The target is the toxin CcdB from Campylobacterota, possibly a single domain of it, and the binder is a nanobody. The site combines a helix, strands and neighbouring loops, with nonpolar side chains lying beside acidic ones.

Target sequence: MAQFDVYPNPNESSAALFPYLVDITNPLHDDLKLRVVVPLCSDGAAIRHLNPIFTIEGKAVYLSVMDIAGVPASLLSKAPVANLSEKHSEIIDAIDFLLNGF

Starting nanobody: QVQLQESGGGLVQPGGSLRLSCAASGFTFSDYDMRWYRQAPGEEREFVAFISKYGDSTNYADSVKGRFTISRDNGKNTLYLQMNSLKPEDTAVYFCVASFSWEDVSWGQGTQVTVSS

Predicted complex (target, then binder):
Amino acid sequence: MAQFDVYPNPNESSAALFPYLVDITNPLHDDLKLRVVVPLCSDGAAIRHLNPIFTIEGKAVYLSVMDIAGVPASLLSKAPVANLSEKHSEIIDAIDFLLNGF
Amino acid sequence: QVQLQESGGGLVQPGGSLRLSCAASGFTFSDYDMRWYRQAPGEEREFVAFISKYGDSTNYADSVKGRFTISRDNGKNTLYLQMNSLKPEDTAVYFCVASFSWEDVSWGQGTQVTVSS
């Protein structure tokens, strides 16, 4: 697993709303049994100042920064379907905006 | 123990109207974003409409824009869907959906809407 890998959401009750999780954990922490993830939402209004929009598997999804969470690494057992490392700046800026208000 | 109970479904002719209600209990309704989804026989569940917990932001599937209106009454713990200009393609089971987070999503039992001449 690599930073910015995008995984299917394994929670069937929420997967229709949140089809993916993006792993934002820095590689320096790869020995931990925990990962920091942000869900990607397929519906609902994007909150313009918090949620960049990406295309994953031909679907428009938005980064739901307020749903950032630590999860067991075992939750991410499937193969990733994409990697968002090229969007690093957009992801970091959204998290910075959440924390600092810029 | 989130509880969501849809009502107001039924049989209606094309061009008609229905108003769906979803009564919520077992949680603080005003803390939850609410949605309507629908499922036609043999189809996957389809997003219909979204309303934020504050009621200040709404979104609709393209297929229902201009015809359907989502609303909520946080004082009555009730979600609504006003459906106008109904088409046979709107025939489905309609589900009320409550979400607090990506890990806290609950579905109602559904109410059948049938649009037929």

Numbering runs sequentially along each chain, not by an antibody scheme. At the start, the binder's Trp102 rests against target Asn9, Phe18, Leu21, Pro39, Asp67 and Val71. Binder Arg35 and Tyr37 bond to target Asp43, and several binder side chains gather around target Leu17. All structures and effects on binding here are computational judgements, not measurements.

Is binding lost when the binder's CDR3 changes from tryptophan 102 to tyrosine?

Prediction: No, it is about preserved, and the starting design remains the current lead. Tyrosine keeps the backbone hydrogen bond to target Ser14 and still meets Phe18, Leu21 and Pro39, but gives up Asn9, Asp67 and Val71. Binder Val105 gains contact with target Phe18, which may offset the smaller ring.

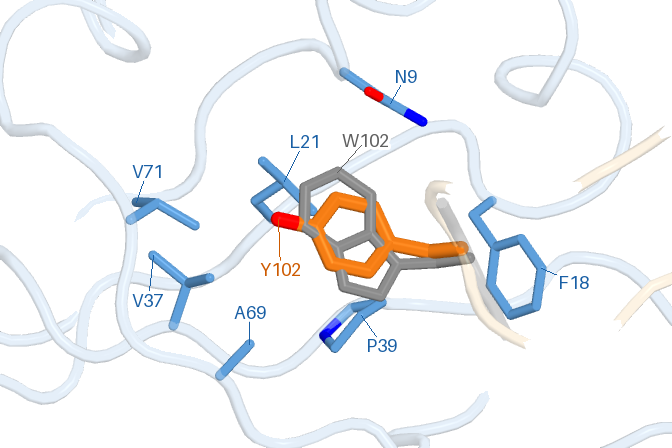
Tryptophan 102 (gray) to tyrosine (orange), with target residues in blue, including Phe18, Leu21 and Pro39. Dashes in these pictures mark polar contacts in a single prediction; the text goes by what most predictions agree on, which may be fewer bonds.

What is the expected outcome of changing tryptophan 102 to phenylalanine and valine 105 to phenylalanine?

Prediction: Probably diminished binding. In the current lead, Val105 fits against target Ser13, Ser14 and Leu17. A bulky ring might crowd that spot, but this candidate cannot be placed reliably, and neither CDR3 change can be singled out.

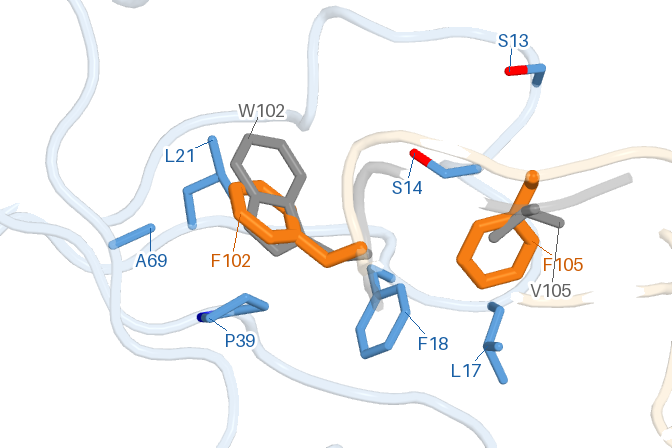
Tryptophan 102 and valine 105 each to phenylalanine, near target Ser14, Leu17 and Phe18.

Would a candidate with aspartate 33 to asparagine, tyrosine 54 to isoleucine, serine 57 to isoleucine and phenylalanine 100 to leucine be preferred over the current lead?

Prediction: No, the current lead is expected to bind better. These positions span all three CDRs, and none holds a lasting contact before or after, though Ser57 grazes target Ala45. Small shifts elsewhere, such as binder Val97 leaving target Leu17, do not clearly explain the decline.

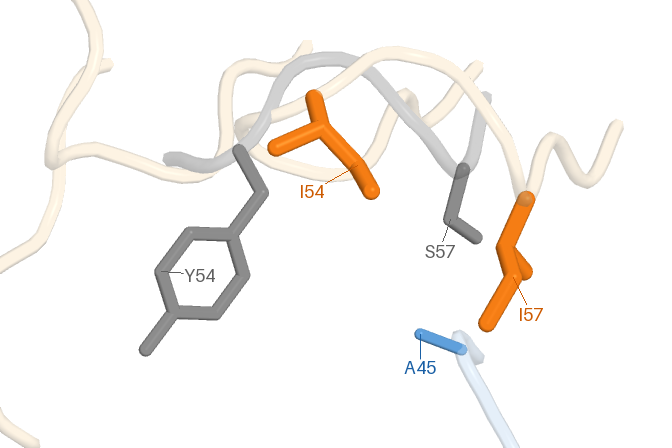
Serine 57 and tyrosine 54 each to isoleucine, with target Ala45.

Does changing asparagine 59 to aspartate and valine 105 to phenylalanine make the binder stick better?

Prediction: No, modelled binding is far worse, with no dependable pose. Asn59 in CDR2 lies against target Gly44, so an acid there might be repelled by the target's adjacent Asp43. Phenylalanine at 105 again accompanies a decline, though never on its own.

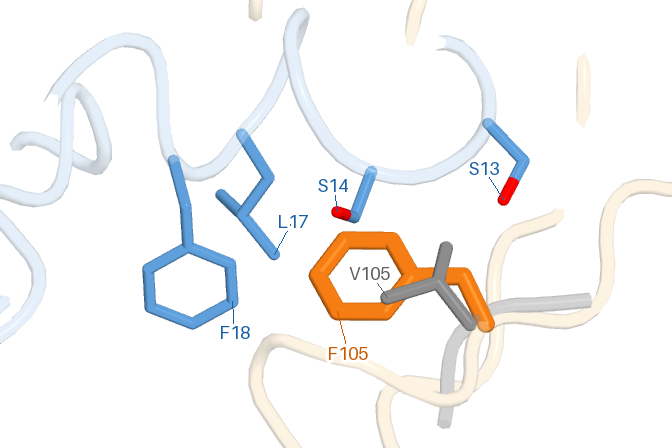
Valine 105 to phenylalanine, beside target Ser13, Ser14, Leu17 and Phe18.

Would tyrosine 54 to aspartate with serine 99 to glutamate disrupt binding?

Prediction: No, it enhances predicted binding, and this candidate becomes the current lead. Ser99 in CDR3 only brushes target Leu17, whereas the longer glutamate lies against both Leu17 and Phe18. That packing may outweigh its closeness to the like-charged target Asp67. Binder Glu103 also gains a backbone hydrogen bond to target Asn11. Position 54 makes no stable contact either way, but could still contribute.

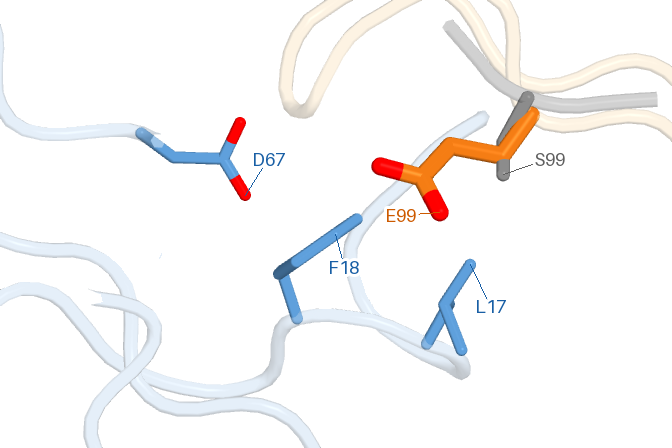
Serine 99 to glutamate, with target Leu17, Phe18 and Asp67.

Is binding lost with phenylalanine 50 to valine and serine 101 to tyrosine?

Prediction: Yes, computed binding declines sharply, and the pose becomes uncertain. Phe50 in CDR2 covers target Ala45, while Ser101 in CDR3 skims target Phe18. Shrinking the first could remove packing, and enlarging the second could crowd the interface.

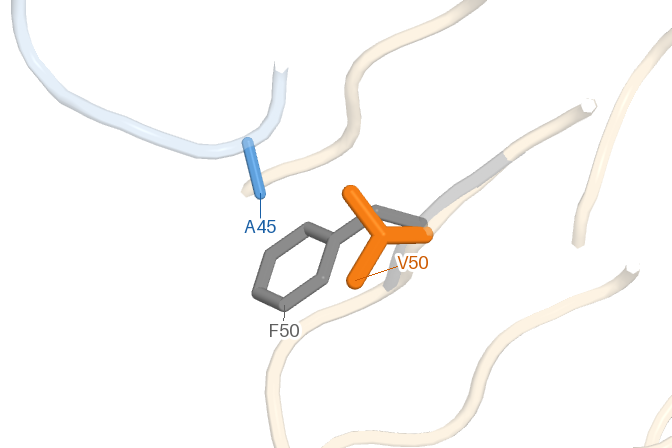
Phenylalanine 50 to valine, laid onto the earlier design's pose beside target Ala45.

What is the expected outcome of tyrosine 32 to alanine?

Prediction: Probably improved binding, and the change is carried into the current lead. Neither side chain at this CDR1 position holds onto the target, so the effect is presumably indirect, perhaps through how the loops settle. Binder Asn59 gains a hydrogen bond to the backbone of target Ala45, while binder Tyr37 and Trp107 lose theirs to target Ser42 and Ser13. In this model, binder Glu99 also forms a salt bridge with target Arg48.

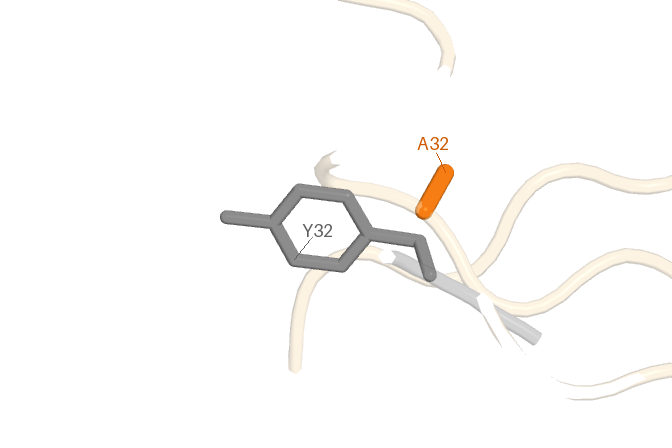
Tyrosine 32 to alanine, with no target residue near enough to draw.

Would a candidate with arginine 35 to leucine, tryptophan 102 to tyrosine, glutamate 103 to tyrosine and aspartate 104 to serine be preferred?

Prediction: No, the current lead is expected to bind far better. Leucine cannot reproduce the salt bridge from Arg35 in CDR1 to target Asp43, and three consecutive CDR3 residues change at once. Losing the charge pair is a plausible cause, but there is no trustworthy pose to check.

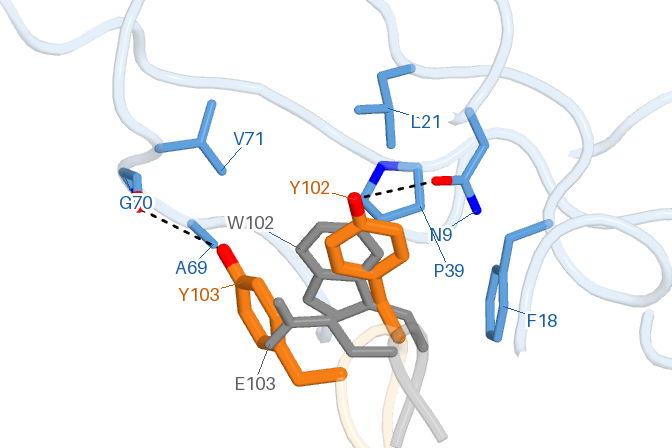
Tryptophan 102 and glutamate 103 each to tyrosine, near target Asn9, Phe18, Pro39 and Val71.

Do phenylalanine 50 to leucine, serine 57 to tyrosine, glutamate 99 to aspartate and tryptophan 102 to tyrosine help the binder stick?

Prediction: No, they make modelled binding much worse. Tyr57 gains contact with target Ala46 and Ile47, but Leu50 slips from target Ala45 and Ala46 to Gly44. The shorter Asp99 loses target Arg48, and binder Arg35 and Tyr37 both lose their bonds to target Asp43. These losses seem to outweigh the new packing.

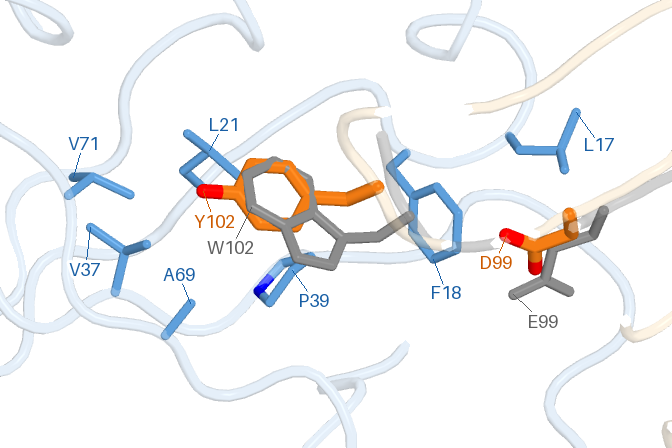
Tryptophan 102 to tyrosine and glutamate 99 to aspartate, with target Leu17, Phe18, Leu21 and Pro39.

Would asparagine 59 to serine with glutamate 99 to arginine disrupt binding?

Prediction: Yes, computed binding is weaker. Arg99 keeps target Leu17 and Phe18 and forms salt bridges with Asp43 and Asp67, which looks attractive. However, binder Tyr37 loses its bond to target Asp43, Ser59 bonds to target Gly44 instead of Ala45, and binder Phe47 and Phe50 lose packing on that loop. Matching charges apparently does not repay disturbing these contacts.

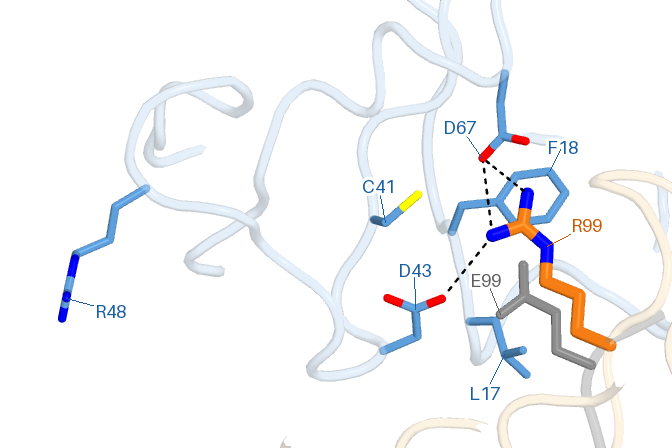
Glutamate 99 to arginine, among target Leu17, Phe18, Asp43, Arg48 and Asp67.

Is binding lost with phenylalanine 50 to leucine, serine 57 to threonine, glutamate 99 to tyrosine and valine 105 to isoleucine?

Prediction: Yes, predicted binding falls steeply. Ile105 keeps valine's partners, and Thr57 has no lasting contact. Tyr99 hydrogen-bonds to target Asp67 but gives up Leu17 and Arg48. Leu50 loses target Ala46, and binder Phe47 and Asn59 release target Ala45, suggesting a poorer fit along that loop.

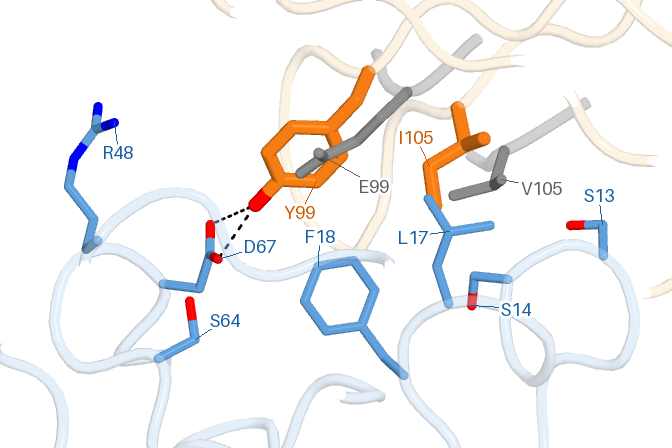
Valine 105 to isoleucine and glutamate 99 to tyrosine, with target Leu17, Phe18, Arg48 and Asp67.

What is the expected outcome of serine 52 to asparagine, aspartate 54 to serine, glutamate 99 to alanine and glutamate 103 to glutamine?

Prediction: Probably greatly diminished binding. The two CDR2 positions remain without stable contacts, and Gln103 keeps the backbone bond to target Asn11. Ala99, however, is too short for target Phe18 and Arg48 and scarcely reaches Leu17. Binder Phe47 and Asn59 again lose target Ala45.

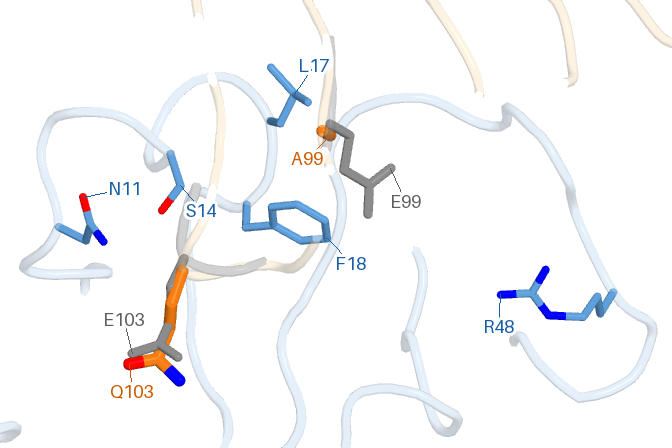
Glutamate 99 to alanine and glutamate 103 to glutamine, with target Asn11, Leu17, Phe18 and Arg48.

Would a candidate with phenylalanine 50 to aspartate, asparagine 59 to serine, tryptophan 102 to asparagine and valine 105 to leucine be preferred?

Prediction: No, the current lead is expected to bind much better, and no reliable arrangement emerges for this candidate. Small polar groups replace the rings covering target Ala45 and Ala46 and the patch around Phe18, and they probably suit those nonpolar surfaces poorly.

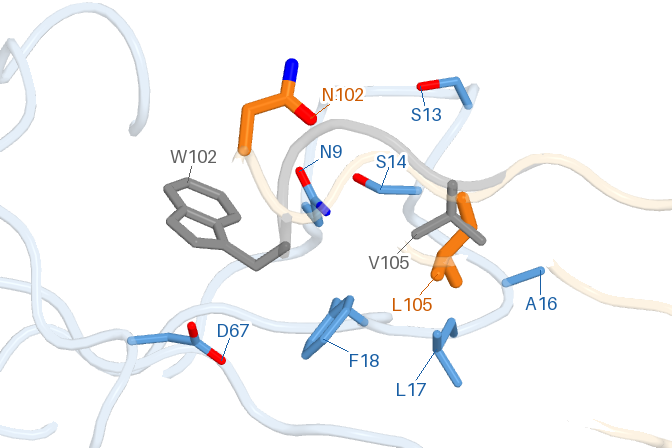
Tryptophan 102 to asparagine and valine 105 to leucine, laid onto the earlier design's pose near target Ser14, Leu17 and Phe18.

Does the binder stick better with just glutamate 99 to alanine and glutamate 103 to glutamine?

Prediction: No, modelled binding is far worse, so this pair suffices without the changes at 52 and 54. Gln103 again keeps its backbone bond to target Asn11, while Ala99 loses target Phe18 and Arg48. This points toward position 99, although the charge lost at 103 may also matter.

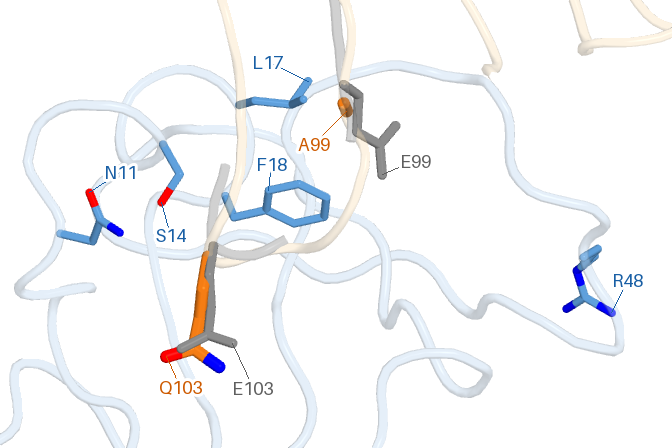
Glutamate 99 to alanine and glutamate 103 to glutamine, beside target Asn11, Ser14, Leu17 and Phe18.

Would aspartate 33 to asparagine, serine 57 to valine, phenylalanine 100 to leucine and aspartate 104 to arginine disrupt binding?

Prediction: No, they enhance predicted binding, and all four pass into the current lead. Arg104, like the aspartate, only grazes target Ser13 and Ser14, and the other new residues hold no lasting contact, so contacts do not explain the gain. Removing two acids and adding a base might suit a site bearing target Asp43 and Asp67.

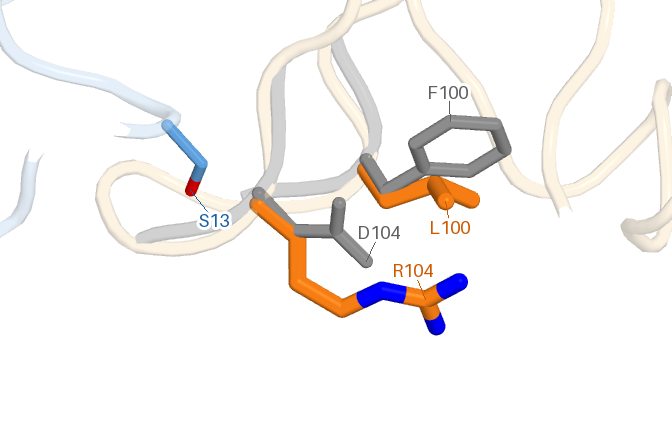
Aspartate 104 to arginine and phenylalanine 100 to leucine, with target Ser13.

Is binding lost with phenylalanine 50 to isoleucine and glutamate 99 to leucine?

Prediction: Yes, computed binding drops heavily. Ile50 loses target Ala46, Leu99 keeps target Phe18 but loses Leu17, and binder Asn59 releases target Ala45. Being nonpolar seems insufficient without the fitting shape. The current lead no longer shows the bridge to target Arg48, so that pairing cannot explain this loss.

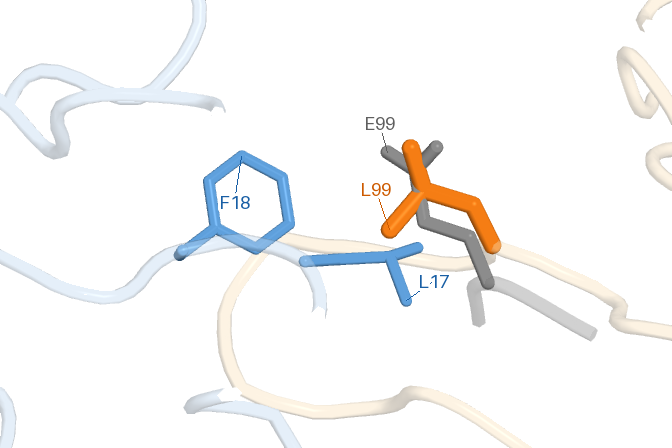
Glutamate 99 to leucine, with target Leu17 and Phe18.

What is the expected outcome of asparagine 59 to isoleucine and glutamate 99 to proline?

Prediction: Probably much weaker binding, with no credible pose. Isoleucine's side chain cannot hydrogen-bond to the backbone of target Ala45, and proline may distort CDR3 where glutamate meets target Leu17 and Phe18.

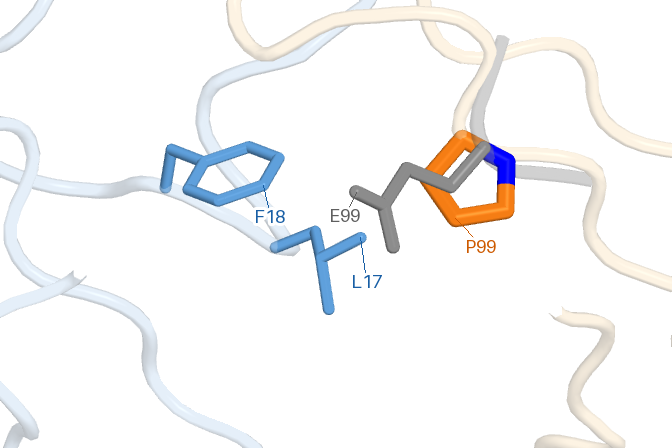
Glutamate 99 to proline, with target Leu17 and Phe18.

The best design overall is predicted to bind far better than the start. It carries tyrosine 32 to alanine, aspartate 33 to asparagine, tyrosine 54 to aspartate, serine 57 to valine, serine 99 to glutamate, phenylalanine 100 to leucine and aspartate 104 to arginine.

Final nanobody: QVQLQESGGGLVQPGGSLRLSCAASGFTFSDANMRWYRQAPGEEREFVAFISKDGDVTNYADSVKGRFTISRDNGKNTLYLQMNSLKPEDTAVYFCVAELSWERVSWGQGTQVTVSS

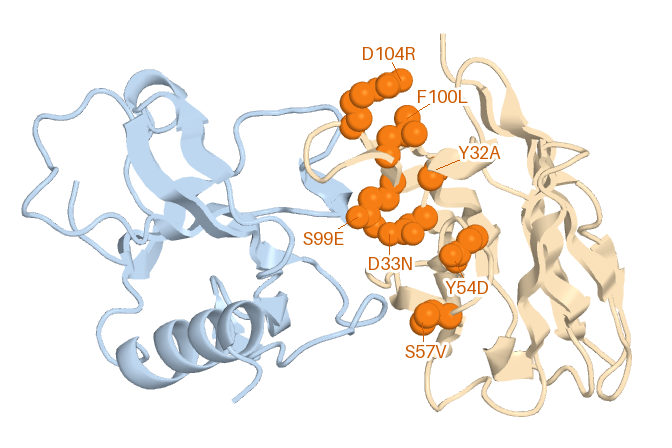
The final complex, with the target pale blue, the binder pale orange and side chains that differ from the start as orange spheres.

The predictions favor a binder that holds two neighbouring areas. At the target's nonpolar patch, they favor a large aromatic at binder position 102 against target Phe18, Leu21 and Pro39: tryptophan, though tyrosine alone does about as well in the starting design. Binder Glu99 and the compact Val105 cover target Leu17 and Phe18, while Glu103 adds backbone bonds to target Asn11 and Ser13.

Along the target's loop from Asp43 to Ala46, they favor the binder's positive Arg35 and hydrogen-bonding Tyr37 facing the acid, aromatic Phe47 and Phe50 over the alanines, and Asn59 bonding to the backbone.

They disfavor candidates that replace Glu99, shrink Phe50, remove Arg35, alter Asn59 or put phenylalanine at 105, although each warning rests on combined changes. Positions with little direct contact, such as binder residue 32, can still improve predicted binding when both areas stay engaged.